Client: The target is a helix-turn-helix domain-containing protein from Atopobiaceae: MVRLQLELLRRGISQRELAERAHVNETSLSRIIHGREPAYPKRGERIARALGWTGDPAELFEEVDA

The starting antibody Fv is: VH: QVQLQESGPGLVKPSETLSLTCTVSGGSINLSEDIWGWIRQPPGKGLEWIGSIYARGRTDYNPSLKSRVTISVDTSKNQFSLKMNSMTAADTAVYYCARFEEVDVETSDGEDYYYFDYWGQGTLVTVSS VL: QSALTQPPSVSGAPGQRVAISCTGSSASIGDGYYVHWYQQLPRTAPKLLIYGNSNRASGVPDRFSGSQSGTSASLVITGLQPEDEADYFCQSYDVSNIAHVFGTGTKVTVL

Consultant: Every structure and outcome here comes from computational prediction, with nothing measured in a lab.

Client: Take heavy-chain residues as H:, light-chain residues as L: and unprefixed ones as the target's, each chain numbered sequentially. What does H:E111->L in CDR-H3 do?

Consultant: It ranks about level with the starting design, which remains the incumbent. The glutamate forms a salt bridge with R43 and a hydrogen bond with S28, but lies near the like-charged E37. Leucine instead rests against N25, which the backbone of H:D109 and H:G110 now also binds. Losses and gains may cancel.

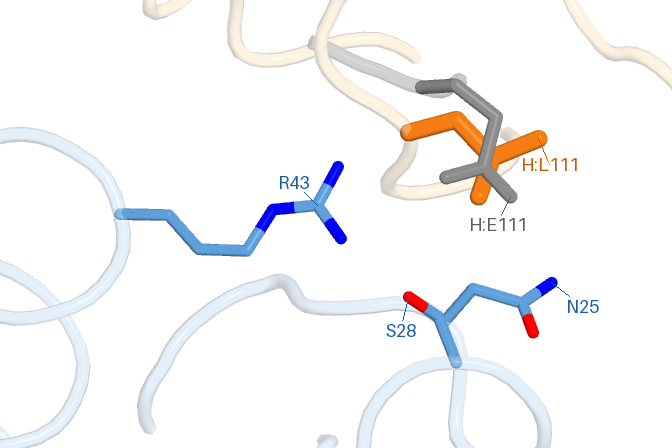
H:E111->L is shown with target N25, S28 and R43, with the old side chain gray, the new one orange and the target blue. Dashes in these pictures mark polar contacts in a single prediction; the discussion ignores those that don't recur across predictions.

Client: And its neighbor, H:D112->A?

Consultant: Predicted affinity decreases. Aspartate pairs with both R43 and R46 on a target helix, whereas alanine merely touches R43. Those arginines probably need a negative partner.

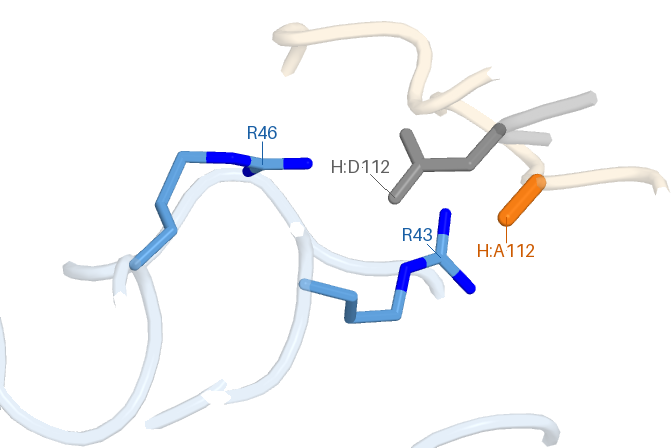
H:D112->A is shown beside target R43 and R46.

Client: What about H:Y54->D in CDR-H2?

Consultant: It ranks far lower. The tyrosine ring lies against Y40 and P41, while aspartate only grazes P41. The pose shifts, and H:R56 loses its salt bridges to E59 and E62. A small charged group seems a poor substitute for a broad face against these two rings.

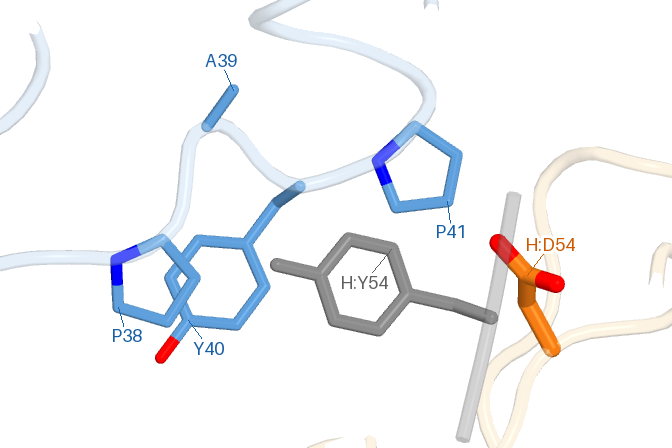
H:Y54->D appears with target P38, A39, Y40 and P41.

Client: How does H:N30->S in CDR-H1 fare together with L:V95->I in CDR-L3?

Consultant: The pair underperforms badly in silico. H:N30 has no consistent target contact and L:V95 only brushes R31, yet the variant cannot be placed reliably on the target. Such sparse contacts do not explain the drop, and neither change can be singled out.

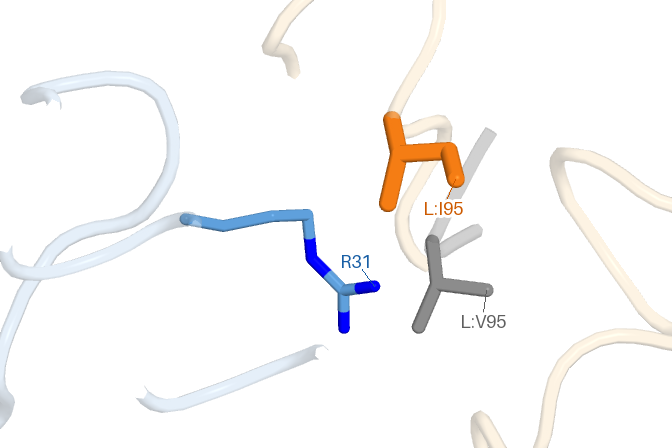
L:V95->I is drawn near target R31.

Client: Suppose CDR-H3 takes both H:E102->L and H:D112->E.

Consultant: The predicted effect is strongly negative. In the incumbent, H:E102 lies against Y40 and K42 and hydrogen-bonds to the backbone of K42 and R43. Leucine's side chain cannot make such bonds, while glutamate at H:112 keeps the charge but lengthens the reach. Either could matter, and no dependable pose emerges to tell them apart.

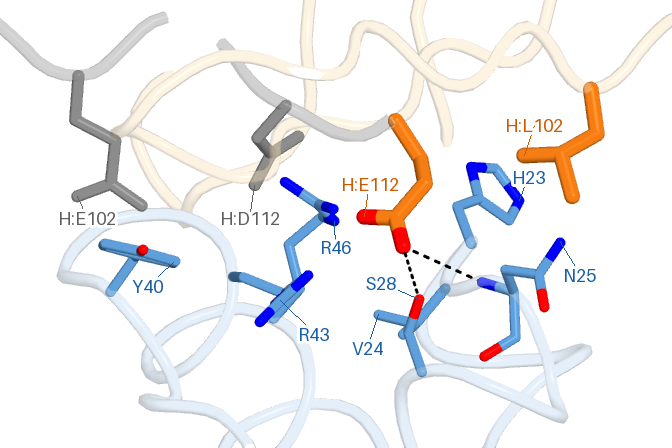
H:D112->E and H:E102->L are shown with target H23, V24, N25, S28, Y40, R43 and R46.

Client: What if H:D112->E is paired with H:Y54->E?

Consultant: That ranks lower. H:E112 keeps both arginine salt bridges, but H:E54 touches only P41, giving up Y40. Nearby, H:R56 loses its bridges to E59 and E62, and H:R58 its bond to the F61 backbone. The resemblance to H:Y54->D makes the lost ring the likelier cause, though this trial does not isolate it.

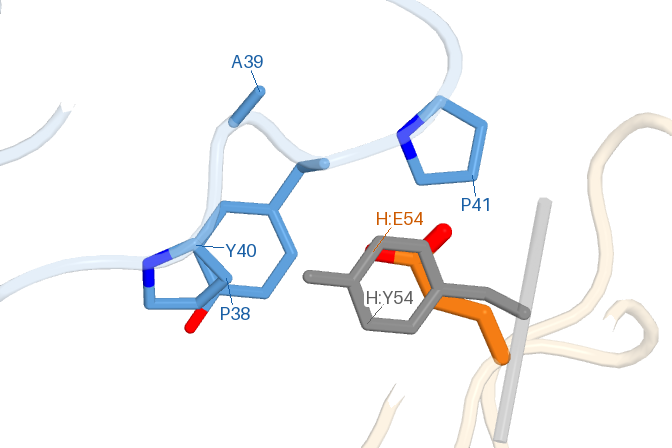
H:Y54->E is drawn against target P38, A39, Y40 and P41.

Client: How does H:D60->L in CDR-H2 compare?

Consultant: Predicted affinity is essentially unchanged, so the incumbent stays. Aspartate touches P38 and hydrogen-bonds to Y40. Leucine retains the P38 contact, and H:S52 now bonds to Y40, which may make up the difference.

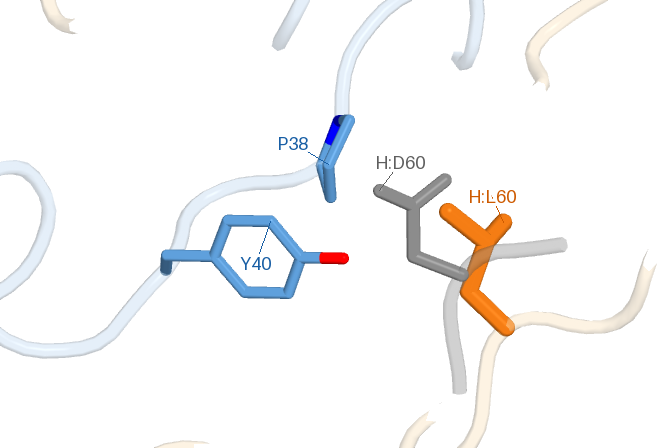
H:D60->L appears beside target P38 and Y40.

Client: And H:I35->V in CDR-H1?

Consultant: It outperforms the starting design in silico and becomes the incumbent. Valine, one carbon smaller, still sits against Y40 and P41. H:F100 gains contact with Y40 and H:V105 with R46, while H:E111 loses both its S28 bond and its unfavorable closeness to E37. Less bulk may let CDR-H3 settle better, although the H:F100 contact also appears in lower-ranking variants.

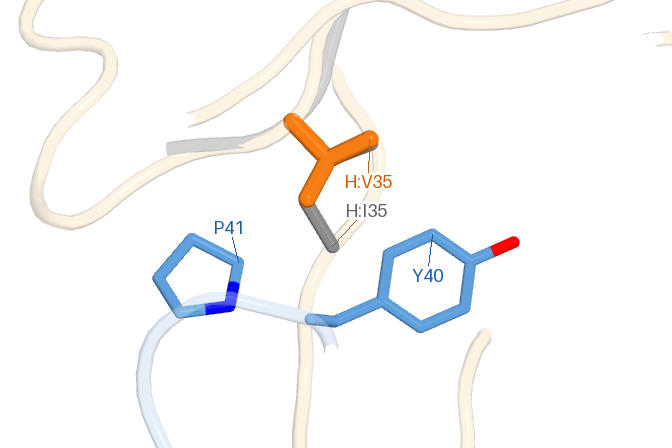
H:I35->V is shown against target Y40 and P41.

Client: With valine carried forward, what does H:S108->R in CDR-H3 do?

Consultant: Predicted affinity decreases. Serine has no lasting contact, whereas arginine reaches E20, H23 and V24, forms a salt bridge with E26 and bonds to N25 through its backbone. However, H:V105 leaves R46, and H:E111 returns to S28 and the like-charged E37. Reaching a new patch may pull the loop out of a better arrangement.

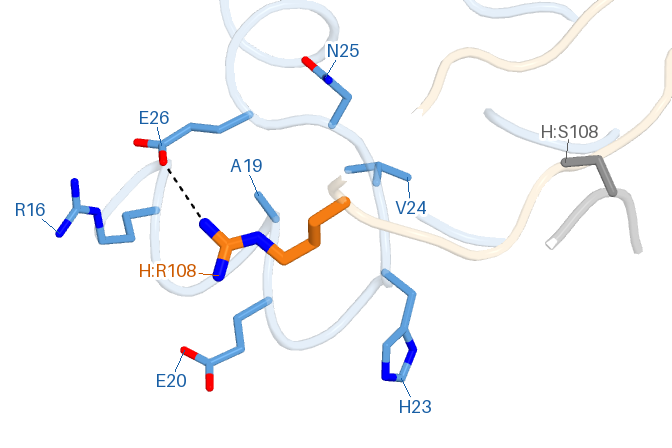
H:S108->R is shown with target R16, A19, E20, H23, V24, N25 and E26, with the old binder laid onto the new pose.

Client: What about H:D60->N?

Consultant: It ranks lower, although asparagine keeps both the P38 contact and the Y40 hydrogen bond. The contacts leave this unexplained. Lost charge is not an obvious answer either, since uncharged leucine is tolerated in the starting design.

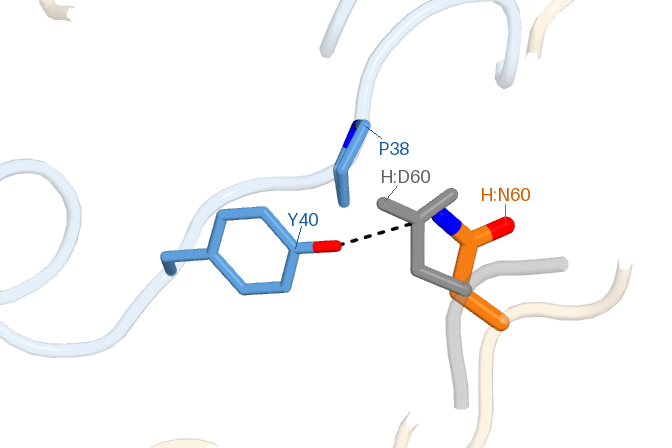
H:D60->N is drawn with target P38 and Y40.

Client: Next, H:E102->V with L:I98->D in CDR-L3?

Consultant: The predicted effect is negative, and large. Valine keeps the Y40 contact and a bond from its own backbone to K42, but loses glutamate's bonds to the backbone of K42 and R43. L:D98 gives up isoleucine's E37 contact and gains salt bridges with R31 and R36. Those new charge pairs do not rescue the combination, and either change may contribute to the drop.

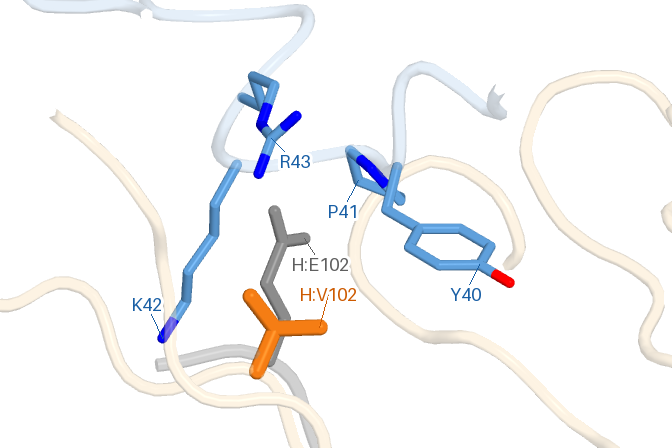
H:E102->V appears with target Y40, P41, K42 and R43.

Client: And H:D60->S with H:E102->D?

Consultant: This pair underperforms in silico. Serine loses the Y40 bond and hardly reaches P38. The shorter acid at H:102 still bonds to the backbone of K42, but no longer to that of R43, and H:V105 leaves R46. H:G110 and H:Y114 gain hydrogen bonds, apparently too little compensation. Glutamate's length may matter, though the serine clouds that reading.

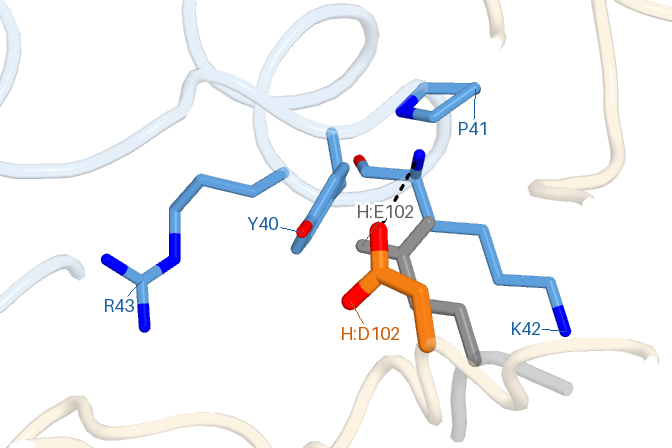
H:E102->D is shown beside target Y40, P41, K42 and R43.

Client: What happens with H:D112->T alone?

Consultant: Predicted affinity decreases sharply. Threonine touches R43 but cannot replace the salt bridges to R43 and R46. The pose moves, and H:V105 loses R46 too. Together with the alanine result, this suggests that the site needs a charge and that a hydroxyl will not do.

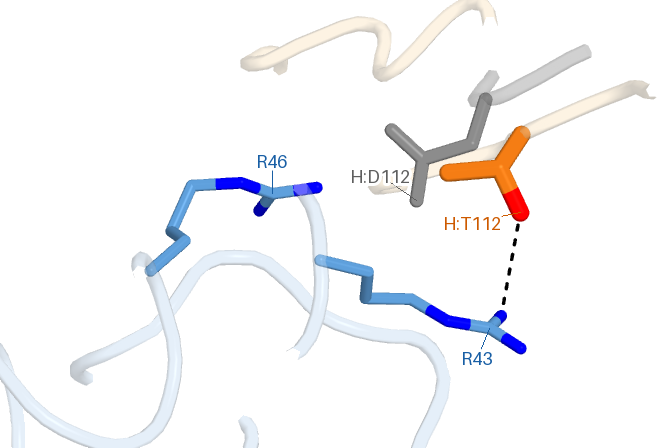
H:D112->T is drawn near target R43 and R46.

Client: How about H:A55->F in CDR-H2 with L:Y93->W in CDR-L3?

Consultant: The design ranks higher, and both changes pass into the new incumbent. Alanine only skims A58, whereas phenylalanine fits against P41, A58 and F61, a nonpolar patch suited to a ring. Tyrosine at L:93 scarcely meets E37 and P38, while tryptophan lies against both and hydrogen-bonds to the R36 backbone. L:D31 also gains a salt bridge to R31, L:Y33 a bond to E37, and H:Y114 contact with R43. Both larger side chains plausibly fill unused space, but their shares of the gain are unknown.

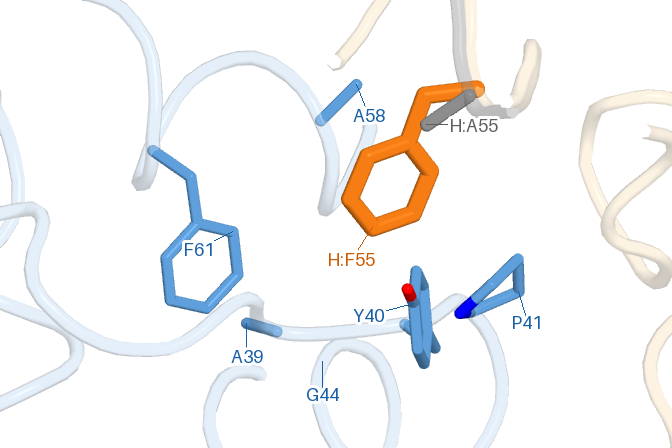
H:A55->F is shown with target A39, Y40, P41, G44, A58 and F61.

Client: From there, what do H:R56->G in CDR-H2 and L:H100->V in CDR-L3 do?

Consultant: They rank far lower. Arginine lies along D56 and A58 and pairs with E59 and E62, while glycine leaves only a faint touch on A58. Histidine rests on Y40 and hydrogen-bonds to it, but valine makes no stable contact. H:V105 also loses R46, and H:Y114 loses R43. Either the lost charge pairing or the lost hold on Y40 could be costly.

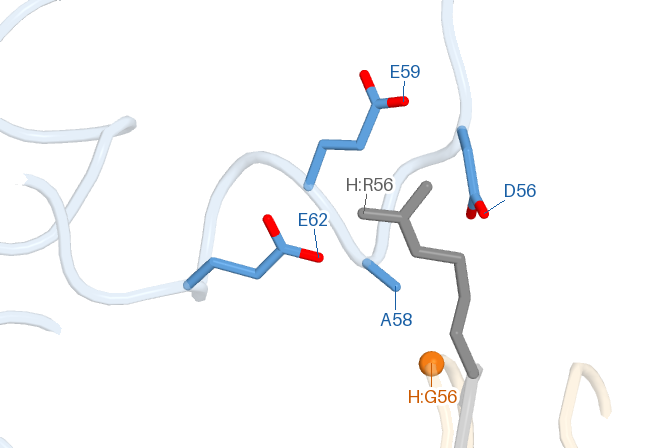
H:R56->G appears beside target D56, A58, E59 and E62.

Client: And H:F55->Y with H:E102->V?

Consultant: The predicted effect is negative. Tyrosine covers the same P41, A58 and F61 patch as phenylalanine, but valine keeps only Y40, losing every hydrogen bond to K42 and R43. The L:D31 bridge to R31 also goes. Valine is the stronger suspect, although a cost from the added hydroxyl cannot be excluded.

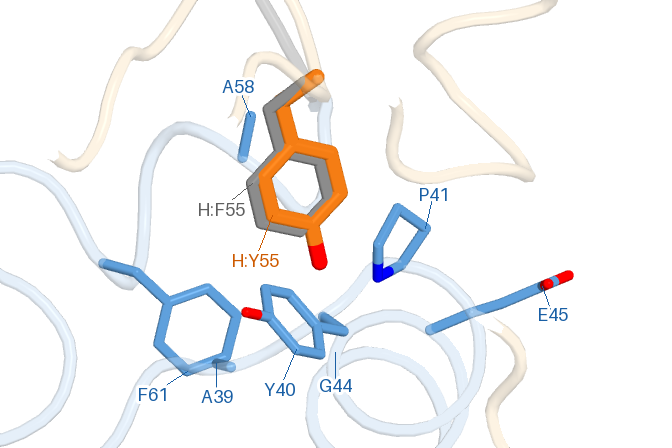
H:F55->Y is drawn with target A39, Y40, P41, G44, E45, A58 and F61.

Client: What about H:Y54->H with H:D112->N?

Consultant: That underperforms by a wide margin in silico. Histidine still meets Y40 and P41. Asparagine hydrogen-bonds to R43 but forfeits the salt bridge that aspartate makes with R46 in this incumbent, and H:Y114 loses R43. This fits the other uncharged replacements at H:112, though the smaller ring at H:54 may contribute.

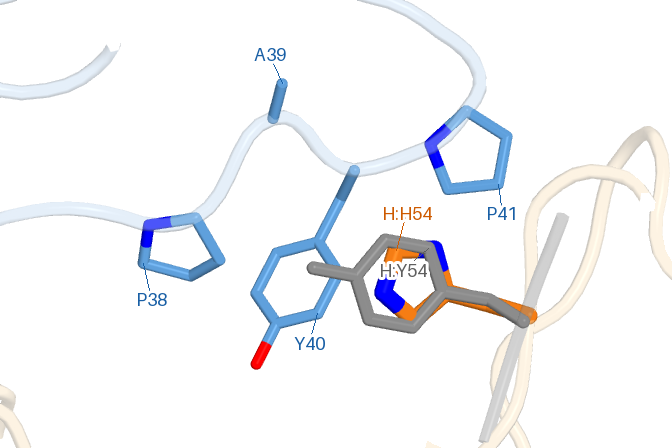
H:Y54->H is shown against target P38, A39, Y40 and P41.

Client: And H:D60->W?

Consultant: Predicted affinity decreases steeply. By now the aspartate only lightly touches P38 and Y40. Tryptophan presses onto Y40 and P41, but the pose shifts, with H:Y54 losing Y40 and H:F55 losing P41 and A58. Its bulk seems to displace rings that are already well seated.

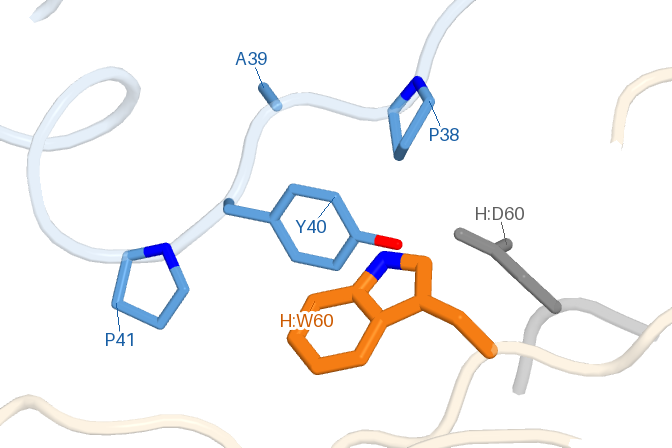
H:D60->W appears with target P38, A39, Y40 and P41.

Client: Which design comes out best overall?

Consultant: The one carrying H:I35->V, H:A55->F and L:Y93->W, which ranks far higher than the start and has a confidently predicted interface: VH: QVQLQESGPGLVKPSETLSLTCTVSGGSINLSEDVWGWIRQPPGKGLEWIGSIYFRGRTDYNPSLKSRVTISVDTSKNQFSLKMNSMTAADTAVYYCARFEEVDVETSDGEDYYYFDYWGQGTLVTVSS VL: QSALTQPPSVSGAPGQRVAISCTGSSASIGDGYYVHWYQQLPRTAPKLLIYGNSNRASGVPDRFSGSQSGTSASLVITGLQPEDEADYFCQSWDVSNIAHVFGTGTKVTVL

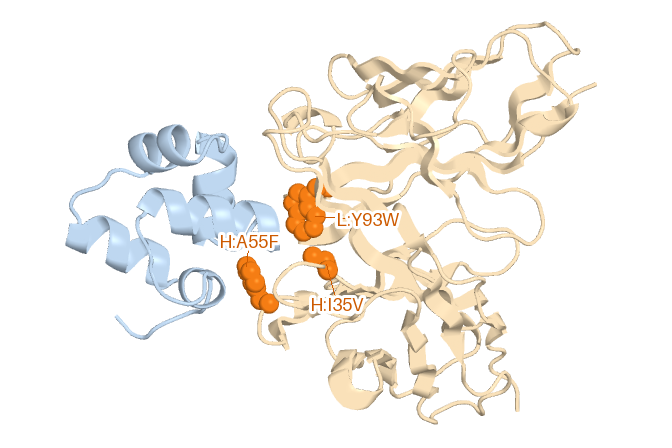
The final complex is shown with the target pale blue, the binder pale orange and the side chains that differ from the start as orange spheres.

Client: So what does this target want from a binder?

Consultant: The predictions favor a snug, largely aromatic surround for Y40 and P41. H:Y54 and the compact H:V35 meet both, while H:F100, H:Y114 and L:H100 add contacts to Y40. They also favor, as a pair, phenylalanine at H:55 over P41, A58 and F61 and tryptophan at L:93 along R36 to P38.

Around that core, the clearest preference is for an acid at H:112, facing R43 and R46. Glutamate at H:102, reaching the backbone of K42 and R43, and arginine at H:56, facing E59 and E62, also look worth keeping, though both are changed only in combinations.

The predictions disfavor acids at H:54, uncharged residues at H:112 and arginine at H:108. H:60 tolerates leucine in the starting design, but asparagine and especially tryptophan rank lower in later ones. Added contacts are a poor guide when they come at the expense of those already holding the interface.